The target is an HTH marR-type domain-containing protein from Bacillales.

Target sequence: MRRAAASENLNPTEFSILEVLFLNGKQTIHQVGESILVSSGSMTYTIDKLENRGLIYRSACPDDRRAIHLDLTELGKKQMEKIMPKHQALTSYVLGSLKNDEAERLVEMLNRVKNRAEN

Starting minibinder sequence: SSPLLRVVEFLKNYGVVLIKQVAATAGDPKKQKGFAEMFEMTASLFLILGQEAITRGEAREARRLYNELHAEVEKYPDNPVVRRLKERFFD

Co-folded model of the target and the binder:
Amino acid sequence: MRRAAASENLNPTEFSILEVLFLNGKQTIHQVGESILVSSGSMTYTIDKLENRGLIYRSACPDDRRAIHLDLTELGKKQMEKIMPKHQALTSYVLGSLKNDEAERLVEMLNRVKNRAEN
Amino acid sequence: SSPLLRVVEFLKNYGVVLIKQVAATAGDPKKQKGFAEMFEMTASLFLILGQEAITRGEAREARRLYNELHAEVEKYPDNPVVRRLKERFFD
Repeated sequence: MRRAAASENLNPTEFSILEVLFLNGKQTIHQVGESILVSSGSMTYTIDKLENRGLIYRSACPDDRRAIHLDLTELGKKQMEKIMPKHQALTSYVLGSLKNDEAERLVEMLNRVKNRAEN
Repeated sequence: SSPLLRVVEFLKNYGVVLIKQVAATAGDPKKQKGFAEMFEMTASLFLILGQEAITRGEAREARRLYNELHAEVEKYPDNPVVRRLKERFFD
């Protein structure tokens, strides 16, 4: 499930930032943070890592000097083009099984796995 | 709650169980590795579905569940396996 993100050596927060930018285009750091699961204080660190890898860049927001836009570089777009079909296929498969009462069946299946982990 | 959130909450609760087992089995590297691998799978799915819950307008509950799992992981700062899991999934 997470193998597509792991094969590109991305942790979940890194992937989520790239995904938001890939699907929605250029956004402010605040907008991205409101769209993802991220711990307090890890946004700047994660953005720095992605920028250092050449996957995203910061730019000034013309309407607000204190706001910073994030966008994908061409390398970032190219990498997300490779990852997204596999990711979307997997999430569509998982989410497709979560109709009405299917969430309870999924929970039952995961309970069997959990019980084996607790030995 | 929505079916999606019920699964996200189950994965949070399971992740809590698994991280406790990773911490409790520090003296048994083979068992600890097994629990850590199960945590990796569980946390990966939890974050994917939690992100989808935000997209569907359930951000408050998804963030609460995220914060609860993160807080549990932070209880074991001296365990090097737990520390690596924290860094991978929450840093």

Every structure and every verdict on binding here comes from computation, not measurement.

## Ser44→Trp and Arg88→Gln

Q: Binder Ser44, in helix 2, rests against target Arg2, while binder Arg88, in helix 4, grazes target Asn11 and Pro12. Might the Ser44→Trp, Arg88→Gln variant be expected to bind more poorly?

A: No; predicted binding is similar, and the starting design stays. The tryptophan reaches target Ala5, Asn11 and Pro12 without evident benefit, and the glutamine remains peripheral.

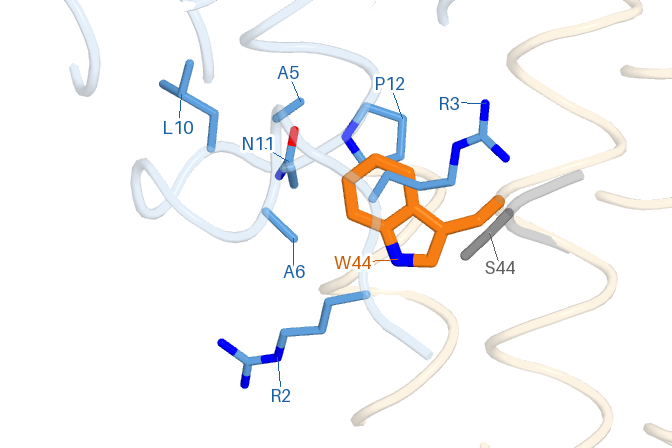
Ser44→Trp near target Arg2, Ala5, Asn11 and Pro12, with the old side chain gray, the new one orange and target residues blue. These views use one predicted model apiece and draw its polar contacts as dashes; the text goes by what most predictions agree on, which may be fewer bonds.

## Ile54→Asn

Q: Binder Ile54, in helix 2, lies against target loop residues Ile36 and Leu37. Would Ile54→Asn be considered an affinity-maturing change?

A: No, predicted affinity stays flat, and the mutation is dropped. Asparagine still touches target Leu37 and hydrogen-bonds to the backbone of target Ser35, perhaps offsetting lost hydrophobic contact.

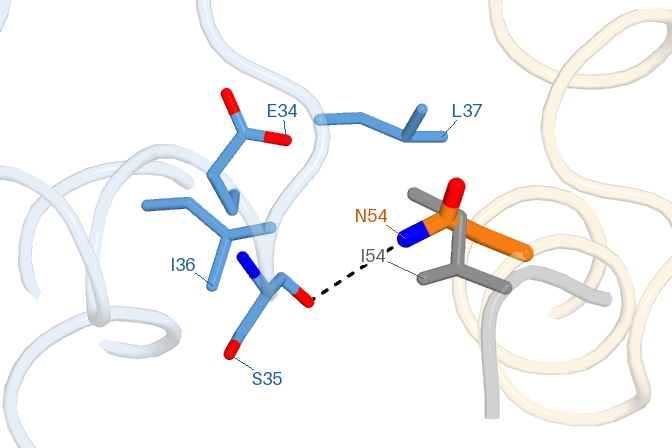
Ile54→Asn beside target Ser35, Ile36 and Leu37.

## Tyr14→His and Leu49→Met

Q: Binder Tyr14, in helix 1, touches target Val113 and Lys114, hydrogen-bonding to the former's backbone. Binder Leu49, in helix 2, meets target Val94. Does Tyr14→His with Leu49→Met favour binding or disfavour it?

A: The pair is predicted to disfavour it and is set aside. No reliable pose emerges, so contacts cannot explain the decline.

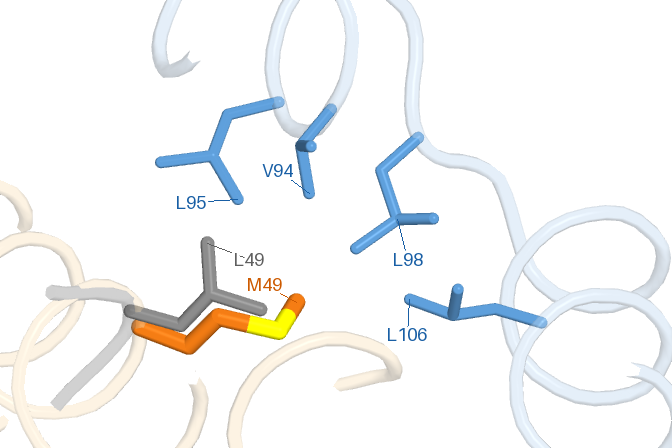
Leu49→Met near target Val94, Leu95 and Leu98.

## Phe10→Ala and Ile48→Leu

Q: Binder Phe10, in helix 1, contacts target Val107, Leu110 and Asn111; binder Ile48, in helix 2, contacts target Met1. Might the Phe10→Ala, Ile48→Leu variant bind more poorly?

A: No; it is predicted to bind far better and becomes the best design so far. Alanine still meets target Val107 and Leu110, leucine reaches target Thr91 and Leu95, and binder Pro3 and Arg6 gain contact with target Asn100. The helices may nest more comfortably, though neither mutation can be credited alone.

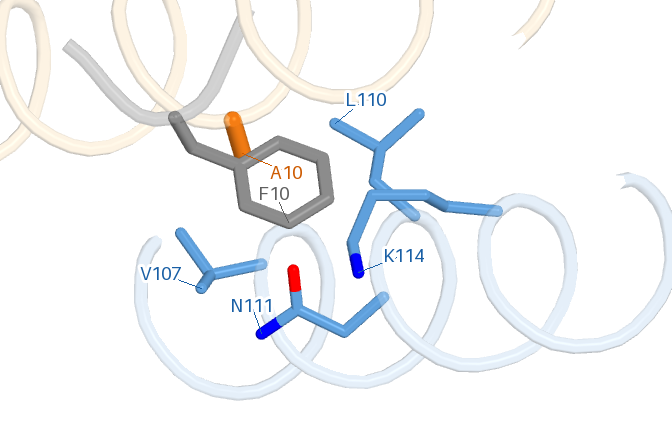
Phe10→Ala facing target Val107, Leu110 and Asn111.

## Val17→Lys

Q: Binder Val17, in helix 1, sits against target Lys114, Ala117 and Glu118. Would Val17→Lys mature affinity?

A: No, it sharply erodes predicted affinity, so valine stays. Lysine touches only target Lys114, and contacts with target Asn100 and Leu95 disappear elsewhere. Repulsion between the two lysines may unsettle the binder.

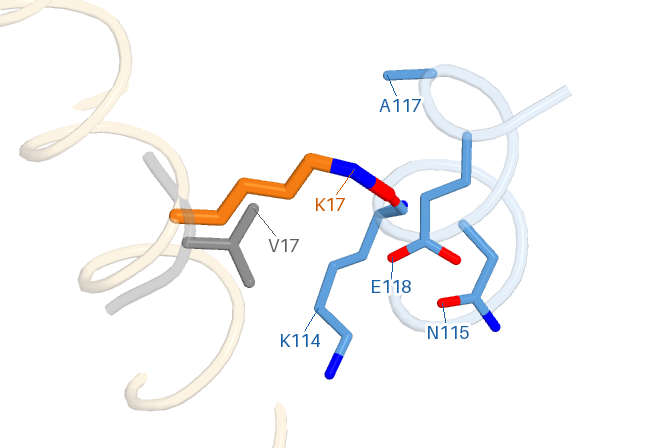
Val17→Lys near target Lys114, Ala117 and Glu118.

## Tyr14→Leu

Q: Binder Tyr14 now leans on target Val113 and Lys114 without a hydrogen bond. Does Tyr14→Leu favour binding or disfavour it?

A: Neither, the prediction suggests, and tyrosine remains. Leucine covers the same two residues, so an aromatic ring seems unnecessary here.

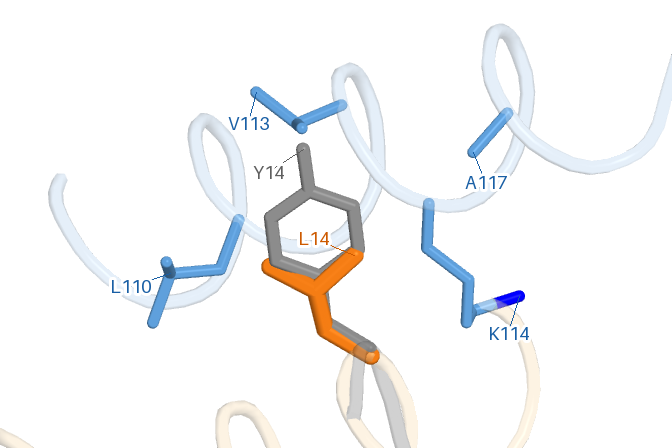
Tyr14→Leu beside target Val113 and Lys114.

## Val7→Lys and Tyr66→Val

Q: Binder Val7, in helix 1, touches target Ala103 and Leu106. Binder Tyr66, in helix 3, lines target Leu37, Val38 and Ser39, hydrogen-bonding to that serine's backbone. Might Val7→Lys with Tyr66→Val weaken binding?

A: Yes, far poorer binding is expected, and neither is kept. There is no dependable pose to inspect; a charge on a hydrophobic patch, loss of the tyrosine, or both could be responsible.

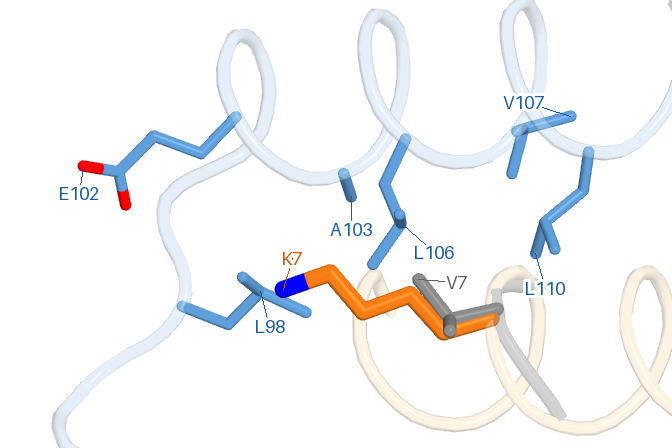
Val7→Lys, laid onto the earlier design's pose, near target Ala103 and Leu106.

## Leu18→Phe and Phe35→Met

Q: Binder Leu18, in helix 1, skims target Ala117, on which binder Phe35, in helix 2, rests. Would Leu18→Phe with Phe35→Met count as affinity-maturing?

A: No, modelled affinity falls, and the pair is dropped. The new phenylalanine only brushes target Val113, methionine finds no steady partner, and contacts with target Asn100 and Leu95 lapse. Redistributing bulk may shift the binder's helices.

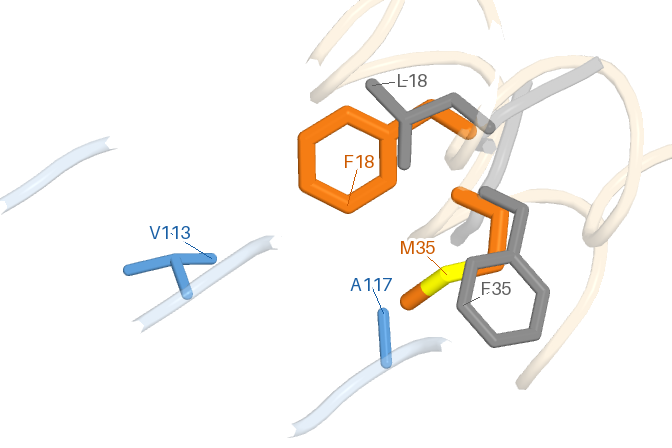
Leu18→Phe and Phe35→Met near target Val113 and Ala117.

## Gln51→Arg and Arg63→Lys

Q: Binder Gln51, in helix 2, touches target Ile36 and hydrogen-bonds to the target backbone at Ser35 and Leu37. Binder Arg63, in helix 3, bonds to that backbone at Glu34. Does Gln51→Arg with Arg63→Lys favour binding or disfavour it?

A: Neither, as modelled, so the best design so far stands. The new arginine trades glutamine's backbone bonds for a salt bridge with target Glu19, while lysine bonds to the target backbone at Gly33 and Ile36. Binder Arg6 and Phe35 lose contacts, so gains and losses may cancel.

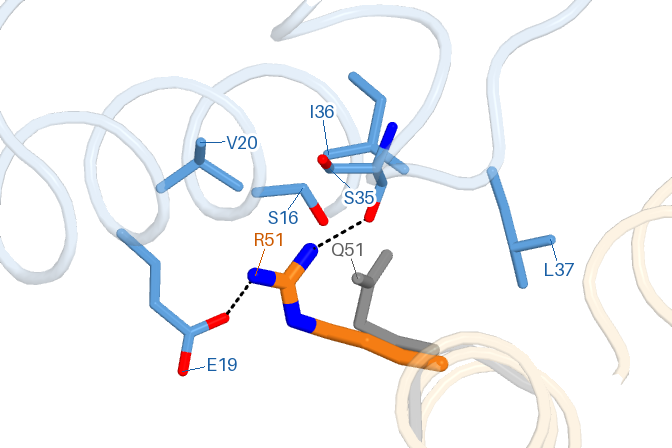
Gln51→Arg near target Glu19, Ser35 and Leu37.

## Ala62→Lys and Arg63→Asn

Q: In binder helix 3, Ala62 grazes target Leu37, and neighbouring Arg63 holds target Glu34. Might the Ala62→Lys, Arg63→Asn variant bind more poorly?

A: Yes, much poorer binding is predicted, and it is discarded. Its pose is uncertain, but lysine might crowd the target loop, or asparagine fall short of it.

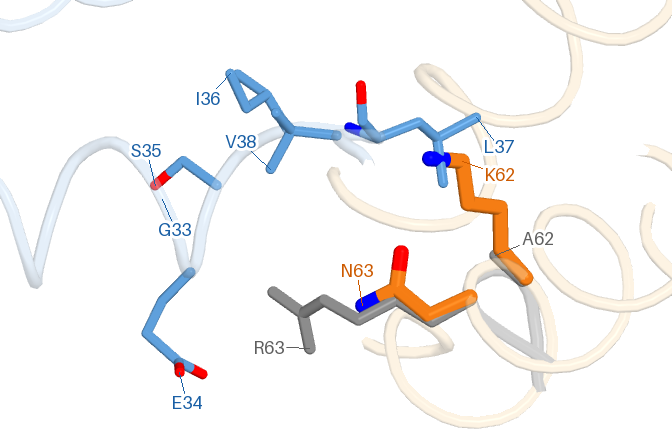
Ala62→Lys and Arg63→Asn, laid onto the earlier design's pose, near target Glu34 and Leu37.

## Arg63→Lys

Q: Binder Arg63 lies against target Glu34 and bonds to its backbone. Would Arg63→Lys alone be an affinity-maturing change?

A: Yes, it matures predicted affinity and is carried forward. Lysine bonds to the target backbone at Gly33, Glu34 and Ile36, its compact charged tip probably fitting among the carbonyl oxygens. This suggests that Gln51→Arg cancels the benefit when the two are paired.

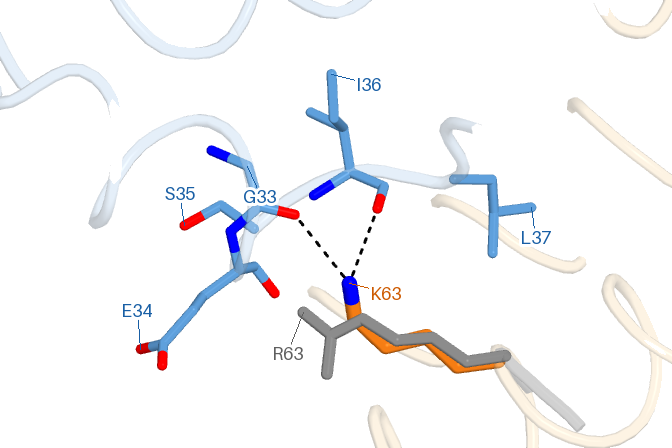
Arg63→Lys beside target Gly33, Glu34 and Ile36.

## Tyr66→Leu

Q: Binder Tyr66 covers target Leu37, Val38 and Ser39, bonding to the serine's backbone. Does Tyr66→Leu favour binding or disfavour it?

A: It strongly disfavours predicted binding, so tyrosine stays. Leucine touches the same residues but cannot make the hydrogen bond. That bond, perhaps with the flat ring, appears to outweigh new contacts by binder Arg6 and Leu47.

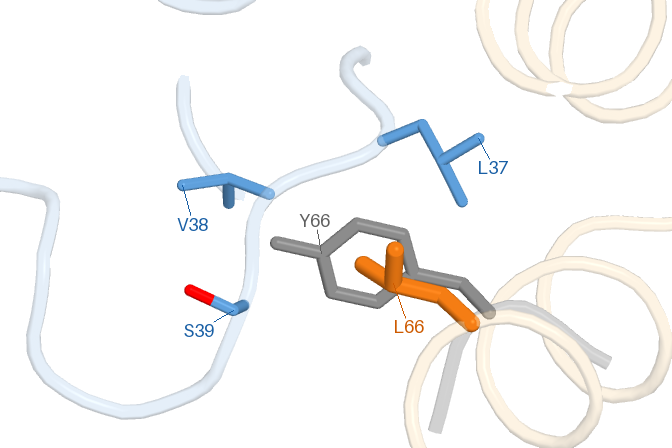
Tyr66→Leu against target Leu37, Val38 and Ser39.

## Gln51→His

Q: Binder Gln51 hydrogen-bonds to the target backbone at Ser35 and Leu37. Might Gln51→His be expected to weaken binding?

A: Yes, poorer binding is expected, and glutamine stays. Histidine only skims the site, although binder Arg6 gains a salt bridge with target Glu104. Glutamine's flexible amide, both donor and acceptor, probably matches the backbone better than a rigid ring.

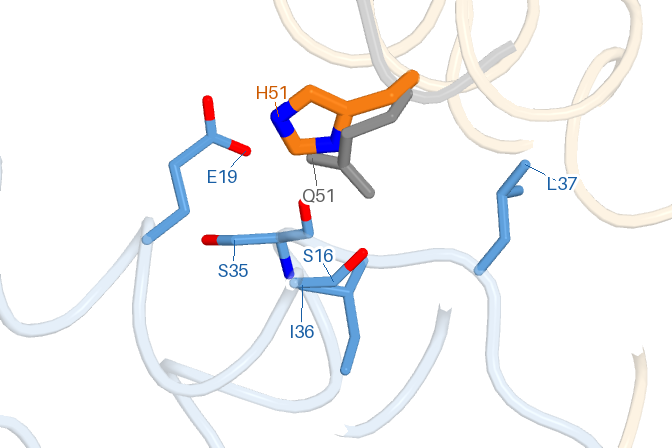
Gln51→His near target Glu19, Ser35, Ile36 and Leu37.

## Thr55→Lys and Arg88→Lys

Q: Binder Thr55, in helix 2, has no steady target contact, and binder Arg88 brushes target Asn11 and Pro12. Would Thr55→Lys with Arg88→Lys mature affinity?

A: Yes, computed affinity rises, making this the best design so far. Binder Lys55 forms a salt bridge with target Glu19, while binder Lys88 stays marginal. The bridge is a plausible reason, though neither mutation is tested alone.

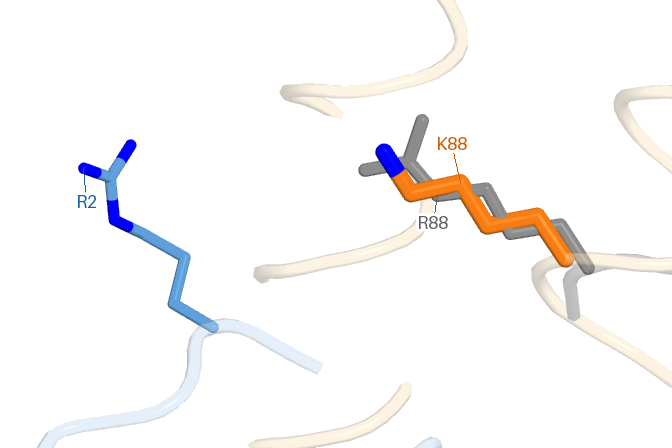
Arg88→Lys with target Arg2.

## Val17→Glu and Lys55→Arg

Q: Binder Val17 touches target Lys114, Ala117 and Glu118, and binder Lys55 pairs with target Glu19. Does Val17→Glu with Lys55→Arg favour binding or disfavour it?

A: Neither, by prediction, and the pair is not adopted. Arginine preserves the salt bridge and glutamate keeps valine's contacts, while packing shifts elsewhere. Attraction to target Lys114 may balance the glutamate's repulsion from target Glu118.

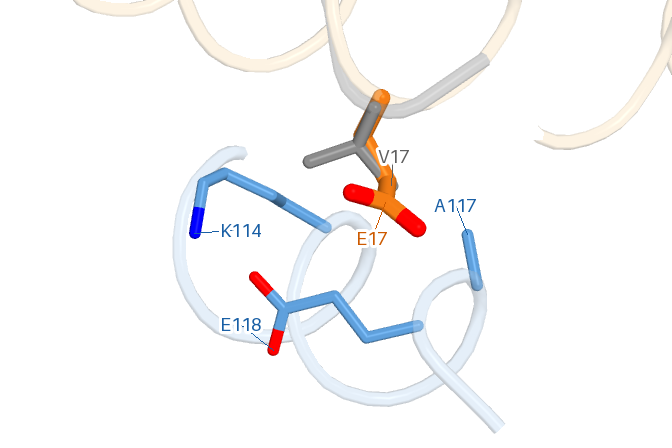
Val17→Glu near target Lys114, Ala117 and Glu118.

## Leu48→Tyr and Phe90→Tyr

Q: Binder Leu48 rests on target Thr91, and binder Phe90, in helix 4, bonds through its backbone to target Ser39. Might the Leu48→Tyr, Phe90→Tyr variant bind more poorly?

A: Yes, weaker binding is predicted, so both are dropped. Binder Tyr48 hydrogen-bonds to target Thr91 and reaches target Met1, Arg2 and His87. Binder Tyr90 keeps the backbone bond, but binder Asp91 loses its own to target Asn11. The added bulk may disturb the fit.

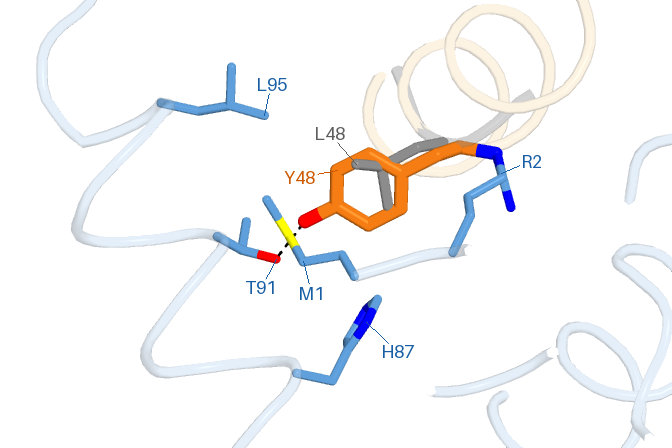
Leu48→Tyr among target Met1, Arg2, His87 and Thr91.

## Tyr14→Ile

Q: Binder Tyr14 lies on target Val113 and Lys114. Would Tyr14→Ile be considered affinity-maturing?

A: No, it erodes predicted affinity and is not kept. Isoleucine meets target Leu110 and Lys114 but leaves target Val113, while binder Gln21 gains a bond to the backbone of target Glu118. Since leucine is tolerated, branching close to the backbone may be the difficulty.

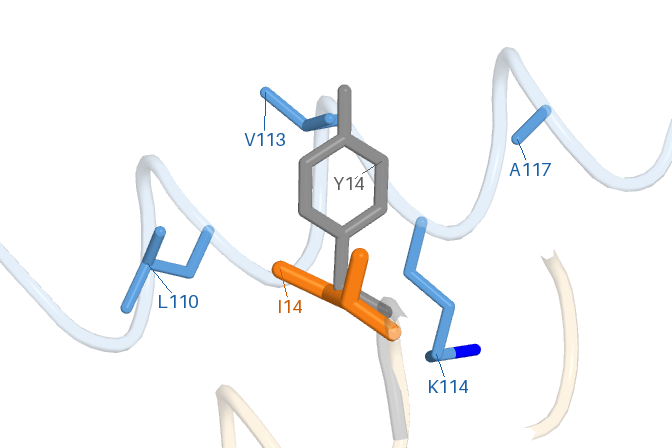
Tyr14→Ile near target Leu110, Val113 and Lys114.

## What the predictions favour

The best design overall carries Phe10→Ala, Ile48→Leu, Thr55→Lys, Arg63→Lys and Arg88→Lys. It is predicted to bind far better than the start, with a confidently modelled interface.

Final sequence: SSPLLRVVEALKNYGVVLIKQVAATAGDPKKQKGFAEMFEMTASLFLLLGQEAIKRGEAREAKRLYNELHAEVEKYPDNPVVRRLKEKFFD

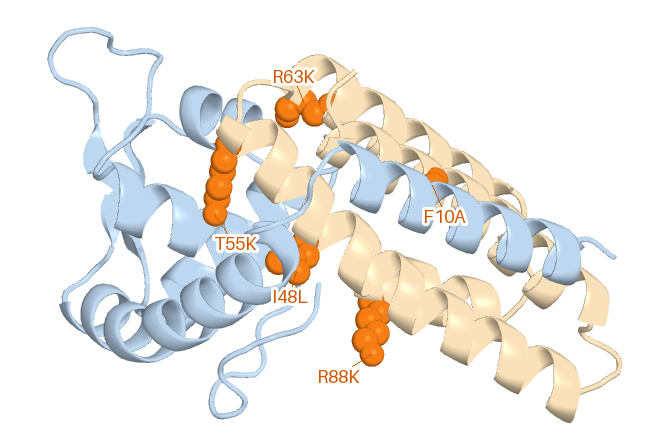
The final complex, with the target pale blue, the binder pale orange and side chains that differ from the start as orange spheres.

Along the target's helices from Thr91 to Glu118, the predictions favour mostly nonpolar binder side chains of modest size: Val7, Val17, Leu49, and Ala10 together with Leu48. Binder position 14 accepts tyrosine or leucine, both of which reach target Val113.

Along target Gly33 to Ser39, they favour hydrogen bonds to the backbone from binder Gln51, Lys63 and especially Tyr66. Nearby, lysine or arginine at binder position 55 complements target Glu19.

On the binder, they argue against lysine at 17, leucine at 66, histidine at 51 and isoleucine at 14. Histidine at 14, lysine at 7 or 62, asparagine at 63 and tyrosine at 48 also warrant caution, though each is seen only alongside another mutation.